# Mutating a minibinder against a Lachnospiraceae protein

The target was a Gfo/Idh/MocA-like oxidoreductase C-terminal domain-containing protein from Lachnospiraceae, possibly a single domain of it. Its site spanned strands and loops bearing hydrophobic, polar and charged side chains.

Target sequence: MWILEDVLYIPMKNTNTIKYDFIASSYTHYFNQKQKKRAAGKYPHKVIDMLKEENLNKIKKMTRLENNWNGTGGSAFSDTAIHFFESIIGALVKQPQIAPTGRNSLLMQYEKEDKSLLAFEVGERKTEKVYIPGGDFSLAQVQIFTENVSQRINESVECFYESGEN

Starting 65-residue binder: MKVKEVEVKIEKDGKEYTFTLPFIEDPSADISLIMKAKSEDDGEELELAVVYDNKKGKVTAYIVE

Backbone model:
Amino acid sequence: MWILEDVLYIPMKNTNTIKYDFIASSYTHYFNQKQKKRAAGKYPHKVIDMLKEENLNKIKKMTRLENNWNGTGGSAFSDTAIHFFESIIGALVKQPQIAPTGRNSLLMQYEKEDKSLLAFEVGERKTEKVYIPGGDFSLAQVQIFTENVSQRINESVECFYESGEN
Amino acid sequence: MKVKEVEVKIEKDGKEYTFTLPFIEDPSADISLIMKAKSEDDGEELELAVVYDNKKGKVTAYIVE
């Protein structure tokens, strides 16, 4: 139990930066910056393919995360989840920013210049979609779905960027 | 949705960082987001993966690199 108004929750130190980002080089940093910028706009096909390969490589490194990798009890990934993540990433039209969550799921997030966020937490049994218009967390909308995950992500992402002309 | 603020402390490489983060109160959903946040200690901006565990009423965060 925790108390909202004065909660001091201290997640343990972030020890995962070495384990799954150990190959974070200037090259990887360059792609991360381009990925964030290009998630807001149009990209050449070569850049899209490179962003996808970067994400697939990150997922492969997640296979090496051990139990408690985040210092707060984060679980190692199941093989089923890893294969599912790879299948989803391979099918996405636009590449998201990704991060492990610690509960056998992968966070996939898109953002726009107006601070709108579109995030999906993809797990083995369900996917949770969060849409935050204009960076206003009080307006957050949540949906849960269990089927046609890559198709529903692609459709949501298309609407997300098309609704925000400019 | 109701939004409250929670204070989160993260230690990395022997340095402690303090952040005030939004917490989305939704008992029906477990939410996770990537957020850019400034450390209260020195103003350094970091990207955090923020994972809400609504069943336990807890927020877990770590630095994404």

All structures and binding effects came from computed models, not measurements. Each variant was compared with the parent sequence, meaning the best design up to that point.

## P22F and I34E

P22F replaced a binder proline resting on target F137, while I34E replaced an isoleucine lying against target Q97, A99, L107 and Q109. Here the mutations sharply lowered predicted binding, and both were discarded. No reliable pose emerged. Burying a charge or crowding F137 could have been responsible.

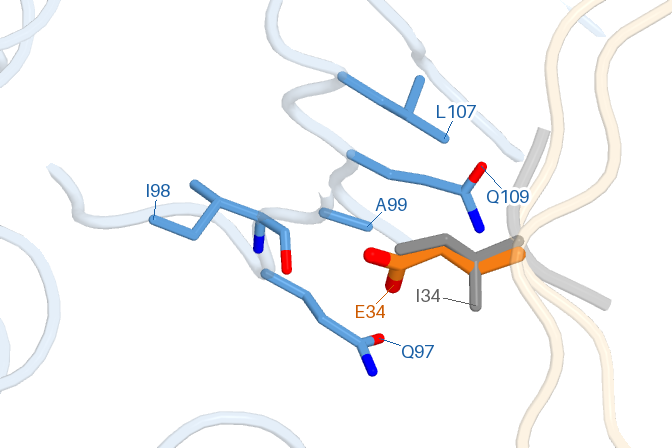
I34E on the parent pose near target Q97, L107 and Q109, with the old side chain gray, the new one orange and target residues blue. These views use one predicted model apiece and draw its polar contacts as dashes; the text goes by what most predictions agree on, which may be fewer bonds.

## E5I, D30G, D53V and V59P

Binder D30 had contacted target R103 and made a backbone hydrogen bond to target E128; the other three residues only grazed the target. This set amounted to a downgrade in predicted binding and was dropped. In a shifted pose, G30 hydrogen-bonded to R103 and P59 met target Y20. Glycine may have loosened its loop, or proline disturbed its strand.

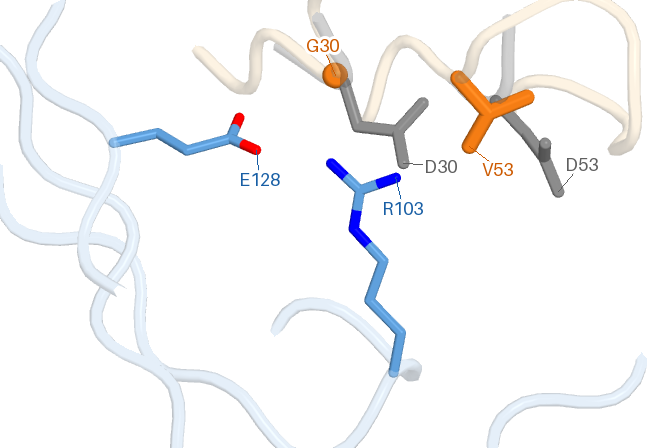
D30G and D53V near target R103 and E128, with the parent overlaid on the new pose.

## E11P, S32P, Y52H and V59I

Binder S32 had touched target L107 and hydrogen-bonded to target E121. E11 lay against target K13, the Y52 backbone bonded to target R103, and V59 brushed target Y9. Judged against the parent sequence, which stayed, this variant's predicted hold was looser. H52 kept the backbone bond, but P32 merely packed against target T101, L107 and E121. Losing the serine hydroxyl or placing two prolines in strands plausibly hurt.

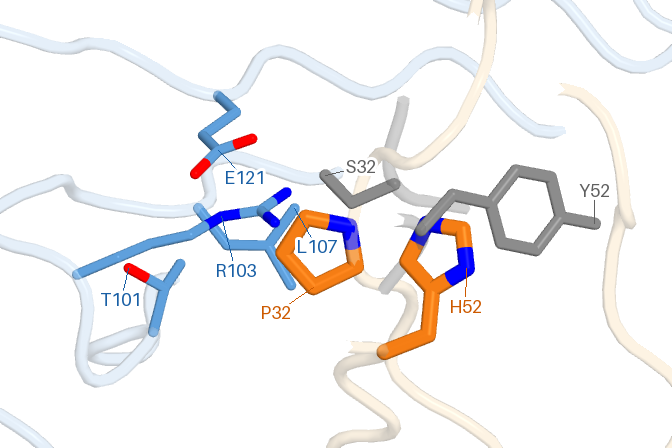
S32P and Y52H beside target T101, R103, L107 and E121.

## M1N, V59Q, T60Q and I63Y

Binder M1 had contacted target S138, A140 and V142, and T60 target T72, while V59 and I63 were marginal. The variant gave a loss in predicted affinity and was set aside. Its shifted pose nevertheless added hydrogen bonds, including Q59 to target D21, Q60 to target N70 and T72, and Y63 to target S25. These contacts did not explain the loss.

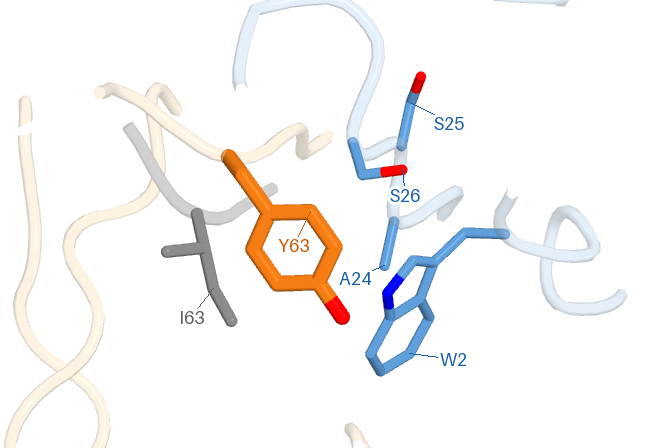
I63Y near target A24, S25 and S26, with the parent overlaid on the new pose.

## K12P and A29T

Binder K12 had no lasting contact, and loop residue A29 only skimmed target E128 and V142. What these mutations did, basically, was leave predicted binding as it was, so neither was adopted. T29 hydrogen-bonded to E128 and packed against V142, while binder D30 and M1 lost their respective contacts with those residues. The gains and losses may have cancelled.

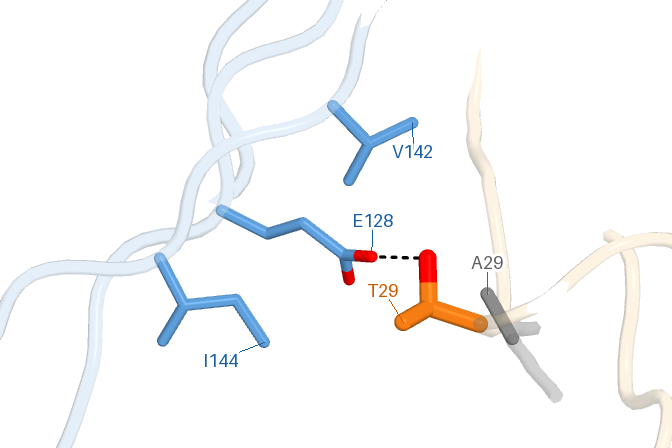
A29T near target E128, V142 and I144, with the parent overlaid on the new pose.

## A29I, I34Q, V51L and I63T

Binder I34 had covered the patch around target L107, and V51 had met target T101 and R103; A29 and I63 made only glancing contacts. With these mutations engineered in, the target was predicted to find the binder a looser partner, and the parent sequence stood. I29 reached target V142, but Q34 lost target Q97 and L51 lost R103. Backbone hydrogen bonds from binder M1 and D30 also disappeared, suggesting a generally poorer fit.

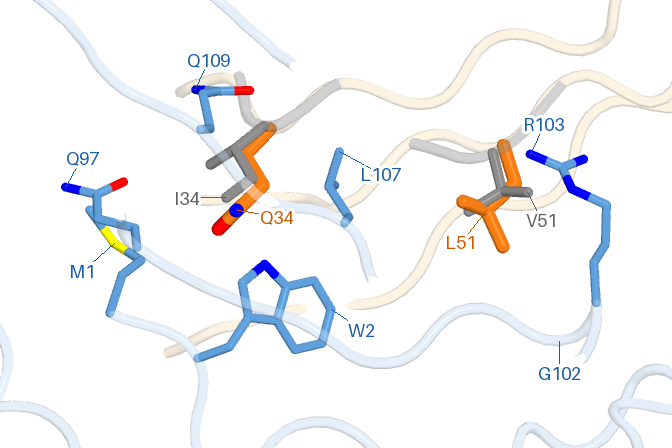
I34Q and V51L among target Q97, R103, L107 and Q109.

## E5L, E7P, M35L and A49V

Binder M35 had rested on target F137, whereas E5, E7 and A49 scarcely reached target L4, Y9 and A99, respectively. Here the mutations raised predicted binding, and the variant became the parent sequence. L35 retained F137, V49 lightly touched target A99, P100 and L107, and L5 and P7 had no persistent partners. Better hydrophobic fit or removal of two negative charges may have helped, although no mutation was tested alone.

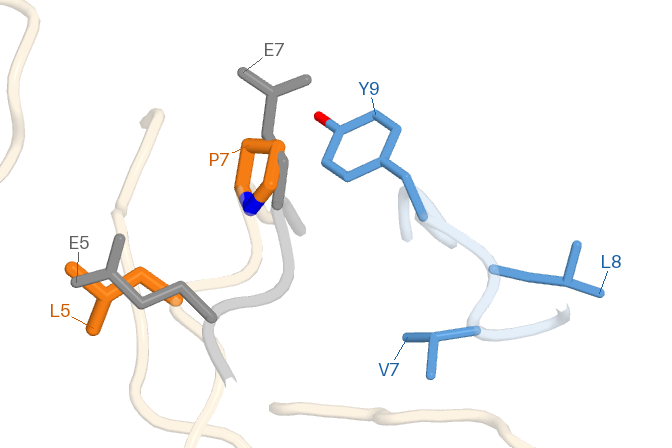
E7P and E5L near target V7, L8 and Y9.

## Y52Q and V64L

Binder Y52 had bonded to target R103 through its backbone, and V64 had grazed target T28. This pair counted as an upgrade to predicted binding and joined the parent sequence. Q52 preserved the bond, while L64 brushed target Q97 and A99. As the pose shifted, binder D30 formed a salt bridge with R103 and binder V49 settled against A99, so the benefit may have been indirect.

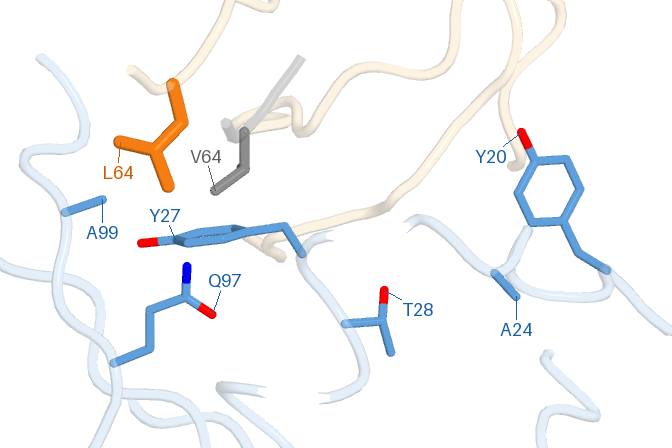
V64L near target T28, Q97 and A99.

## D30G and L33Y

D30G removed the binder carboxylate paired with target R103, and L33Y enlarged a leucine nestled against target I132 and F137. Judged against the parent sequence, the variant's predicted hold was far looser, and it was rejected. No dependable pose was found. A bulky, hydroxyl-bearing ring may have suited the hydrophobic patch poorly, but its effect could not be separated from the glycine's.

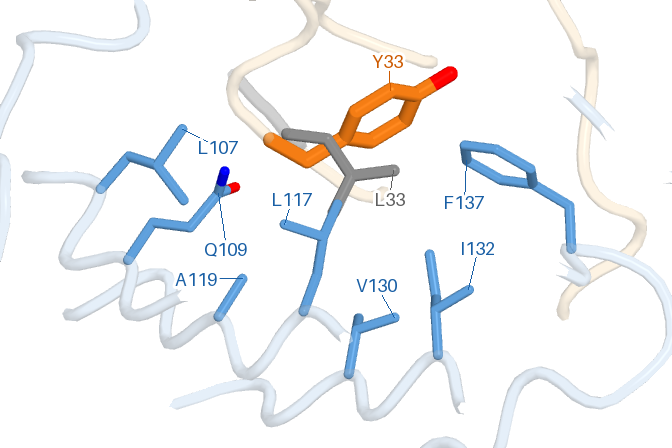
L33Y on the parent pose near target L117, V130, I132 and F137.

## I10V, D30L, I31M and A37E

Binder D30 and I31 had both engaged target R103, with I31 also touching target V130; I10 and A37 lacked stable contacts. The variant showed a loss in predicted affinity and was not kept. L30 and M31 preserved their packing and backbone bonds, but the salt bridge vanished and binder I24 left target F137 and A140. That lost hydrophobic contact may have contributed.

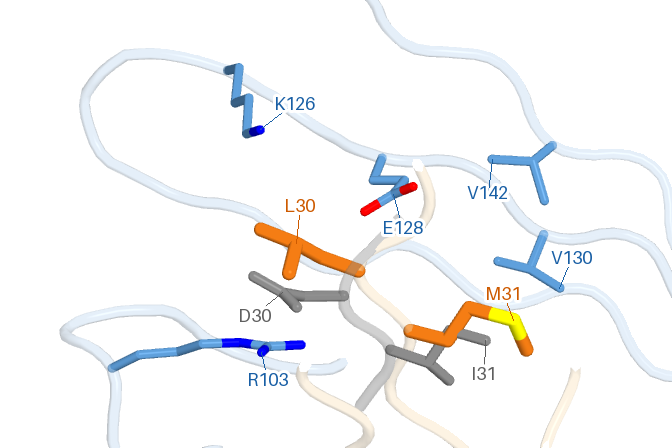
I31M and D30L beside target R103, E128 and V130.

## K2Q and E11R

Neither binder K2 nor E11 consistently touched the target in the parent sequence. In essence, these mutations left predicted binding as it was, and they were not carried forward. Q2 and R11 also found no regular partners, which probably explained why the charge changes mattered so little.

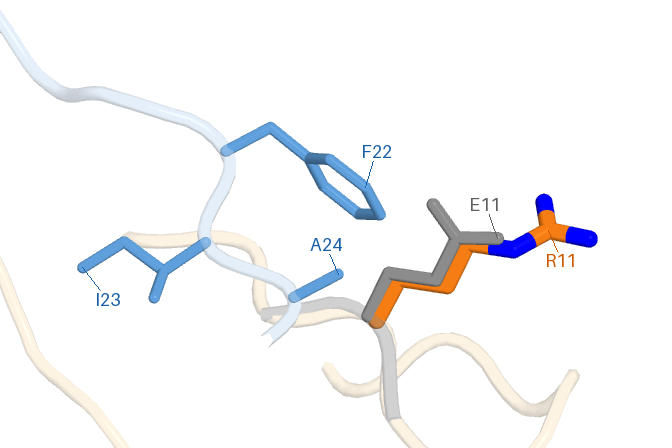
E11R near target F22, I23 and A24, with the parent overlaid on the new pose.

## D26M and K58R

Binder D26 had just reached target V142, while K58 had no sustained contact. With this pair built in, the target was predicted to find the binder an essentially unchanged partner, so the parent sequence remained. M26 took over from binder M1 against V142. Binder D30 lost its salt bridge to target R103, suggesting that the bridge was dispensable.

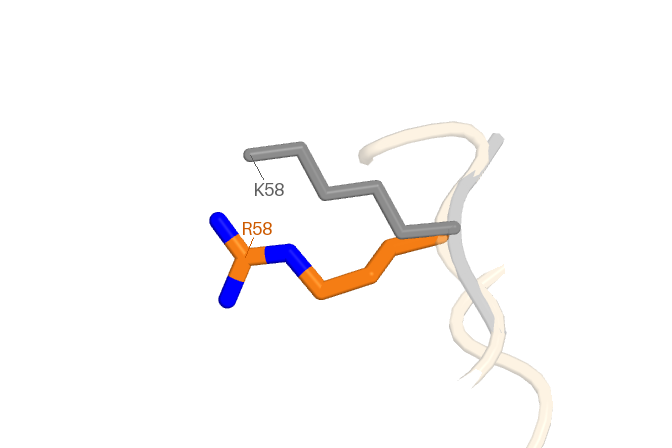
K58R with the parent overlaid on the new pose and no target residue close enough to draw.

## L5Q, K36L, E45D and L64I

Binder E45 had leaned on target I23, while L5, K36 and L64 made only faint contacts. Here the mutations greatly lowered predicted binding and were abandoned. The binder adopted a different pose, with Q5 on target F137, L36 at target Q97 and Q109, I64 on target F31, and D45 disengaged. This arrangement presumably fitted the site less well.

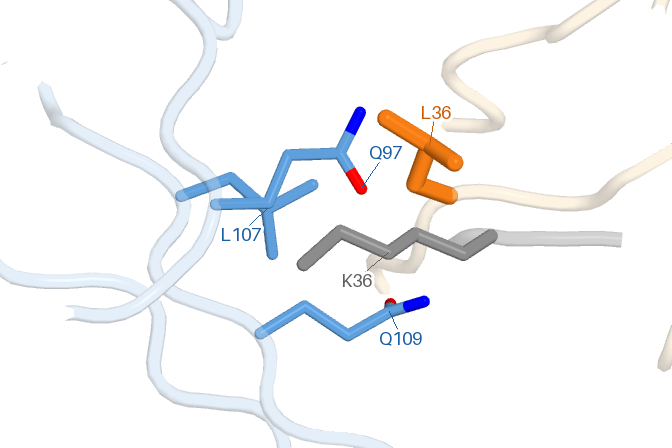
K36L near target Q97, L107 and Q109, with the parent overlaid on the new pose.

## K38L and D53W

Binder K38 had no consistent partner, and D53 only skimmed target R103. The pair represented a large downgrade in predicted binding and was discarded. Without a trustworthy pose, contacts offered no explanation. Replacing two charged strand residues with hydrophobic ones might have disturbed the binder itself.

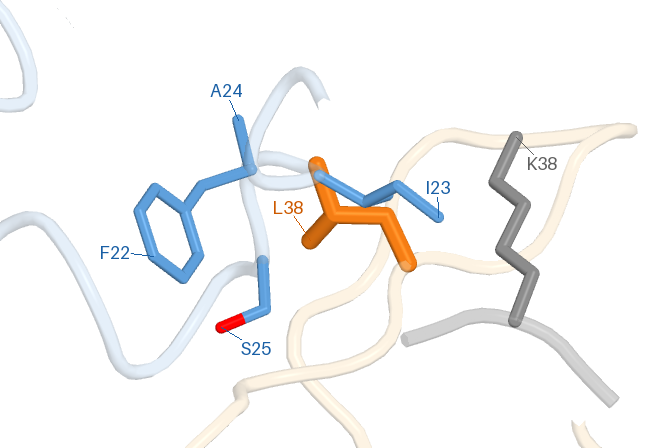
K38L on the parent pose near target F22, I23, A24 and S25.

## M1L and V3I

Binder M1 had shared a backbone hydrogen bond with target S138 and touched target A140 and V142; V3 lay on target F137 and S138. Judged against the parent sequence, which was retained, the predicted hold was neither firmer nor looser. L1 and I3 kept all these contacts except V142, so similar hydrophobic residues apparently sufficed. The binder's D30 salt bridge again disappeared without evident cost.

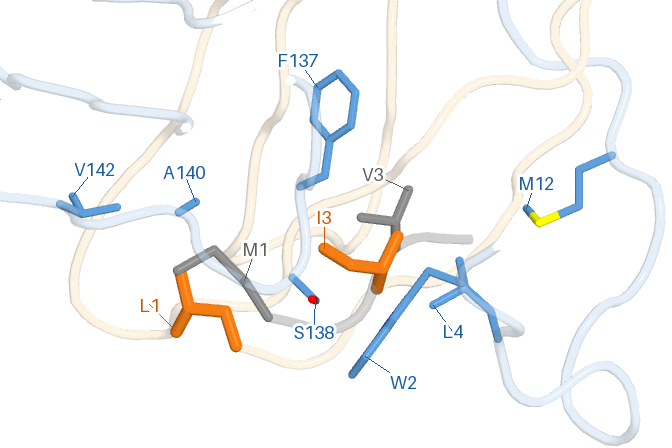
V3I and M1L beside target F137, S138, A140 and V142.

## D30R, L33Y, I34Y and A61F

Binder D30 had paired with target R103, L33 with target I132 and F137, and I34 with target Q97, L107 and Q109; A61 had no lasting contact. The variant brought a loss in predicted affinity and was dropped. In a different pose, R30 formed a salt bridge with target E128 but approached positive target R103 and K126. Y33 lost I132, Y34 lost L107, and F61 made a backbone bond with target I23. Repulsion and oversized rings may have outweighed the new bonds.

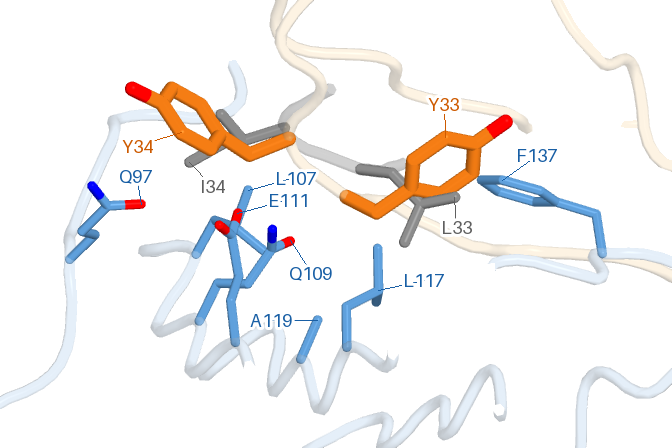
I34Y and L33Y near target Q97, L107, Q109 and F137, with the parent overlaid on the new pose.

## The design with E5L, E7P, M35L, A49V, Y52Q and V64L

The best design carried these six mutations and was predicted to bind far better than the starting binder, with a confidently modelled interface.

Final sequence: MKVKLVPVKIEKDGKEYTFTLPFIEDPSADISLILKAKSEDDGEELELVVVQDNKKGKVTAYILE

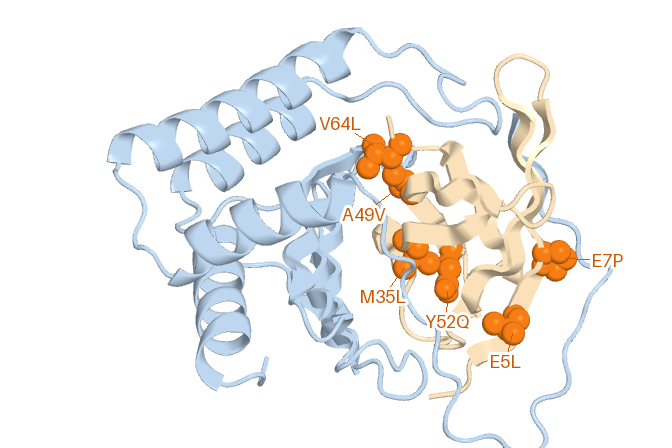
The final complex, with the target pale blue, the binder pale orange and side chains differing from the start as orange spheres.

The predictions favored an interface centered on binder positions 30 to 35. Aliphatic side chains suited it: I31 against target V130, L33 against target I132 and F137, I34 against target L107, and L35 against target F22 and F137. Binder V3, P22 and I24 also gathered around F137, while V49 and V51 met target A99 and T101, and aromatic Y62 met target W69 and P100.

The favored polar contacts joined binder S32 to target E121, E47 to target Q97, and the backbones of I31 and Q52 to target R103. Every variant replacing binder D30 fared worse, although its salt bridge appeared optional.

Conservative hydrophobic changes at binder positions 1 and 3 were tolerated. The predictions disfavored variants with proline at 32, tyrosine at 33, a charged, polar or aromatic residue at 34, or hydrophobic residues at both 38 and 53. Because mutations always came in groups, each of these positional preferences remained an inference.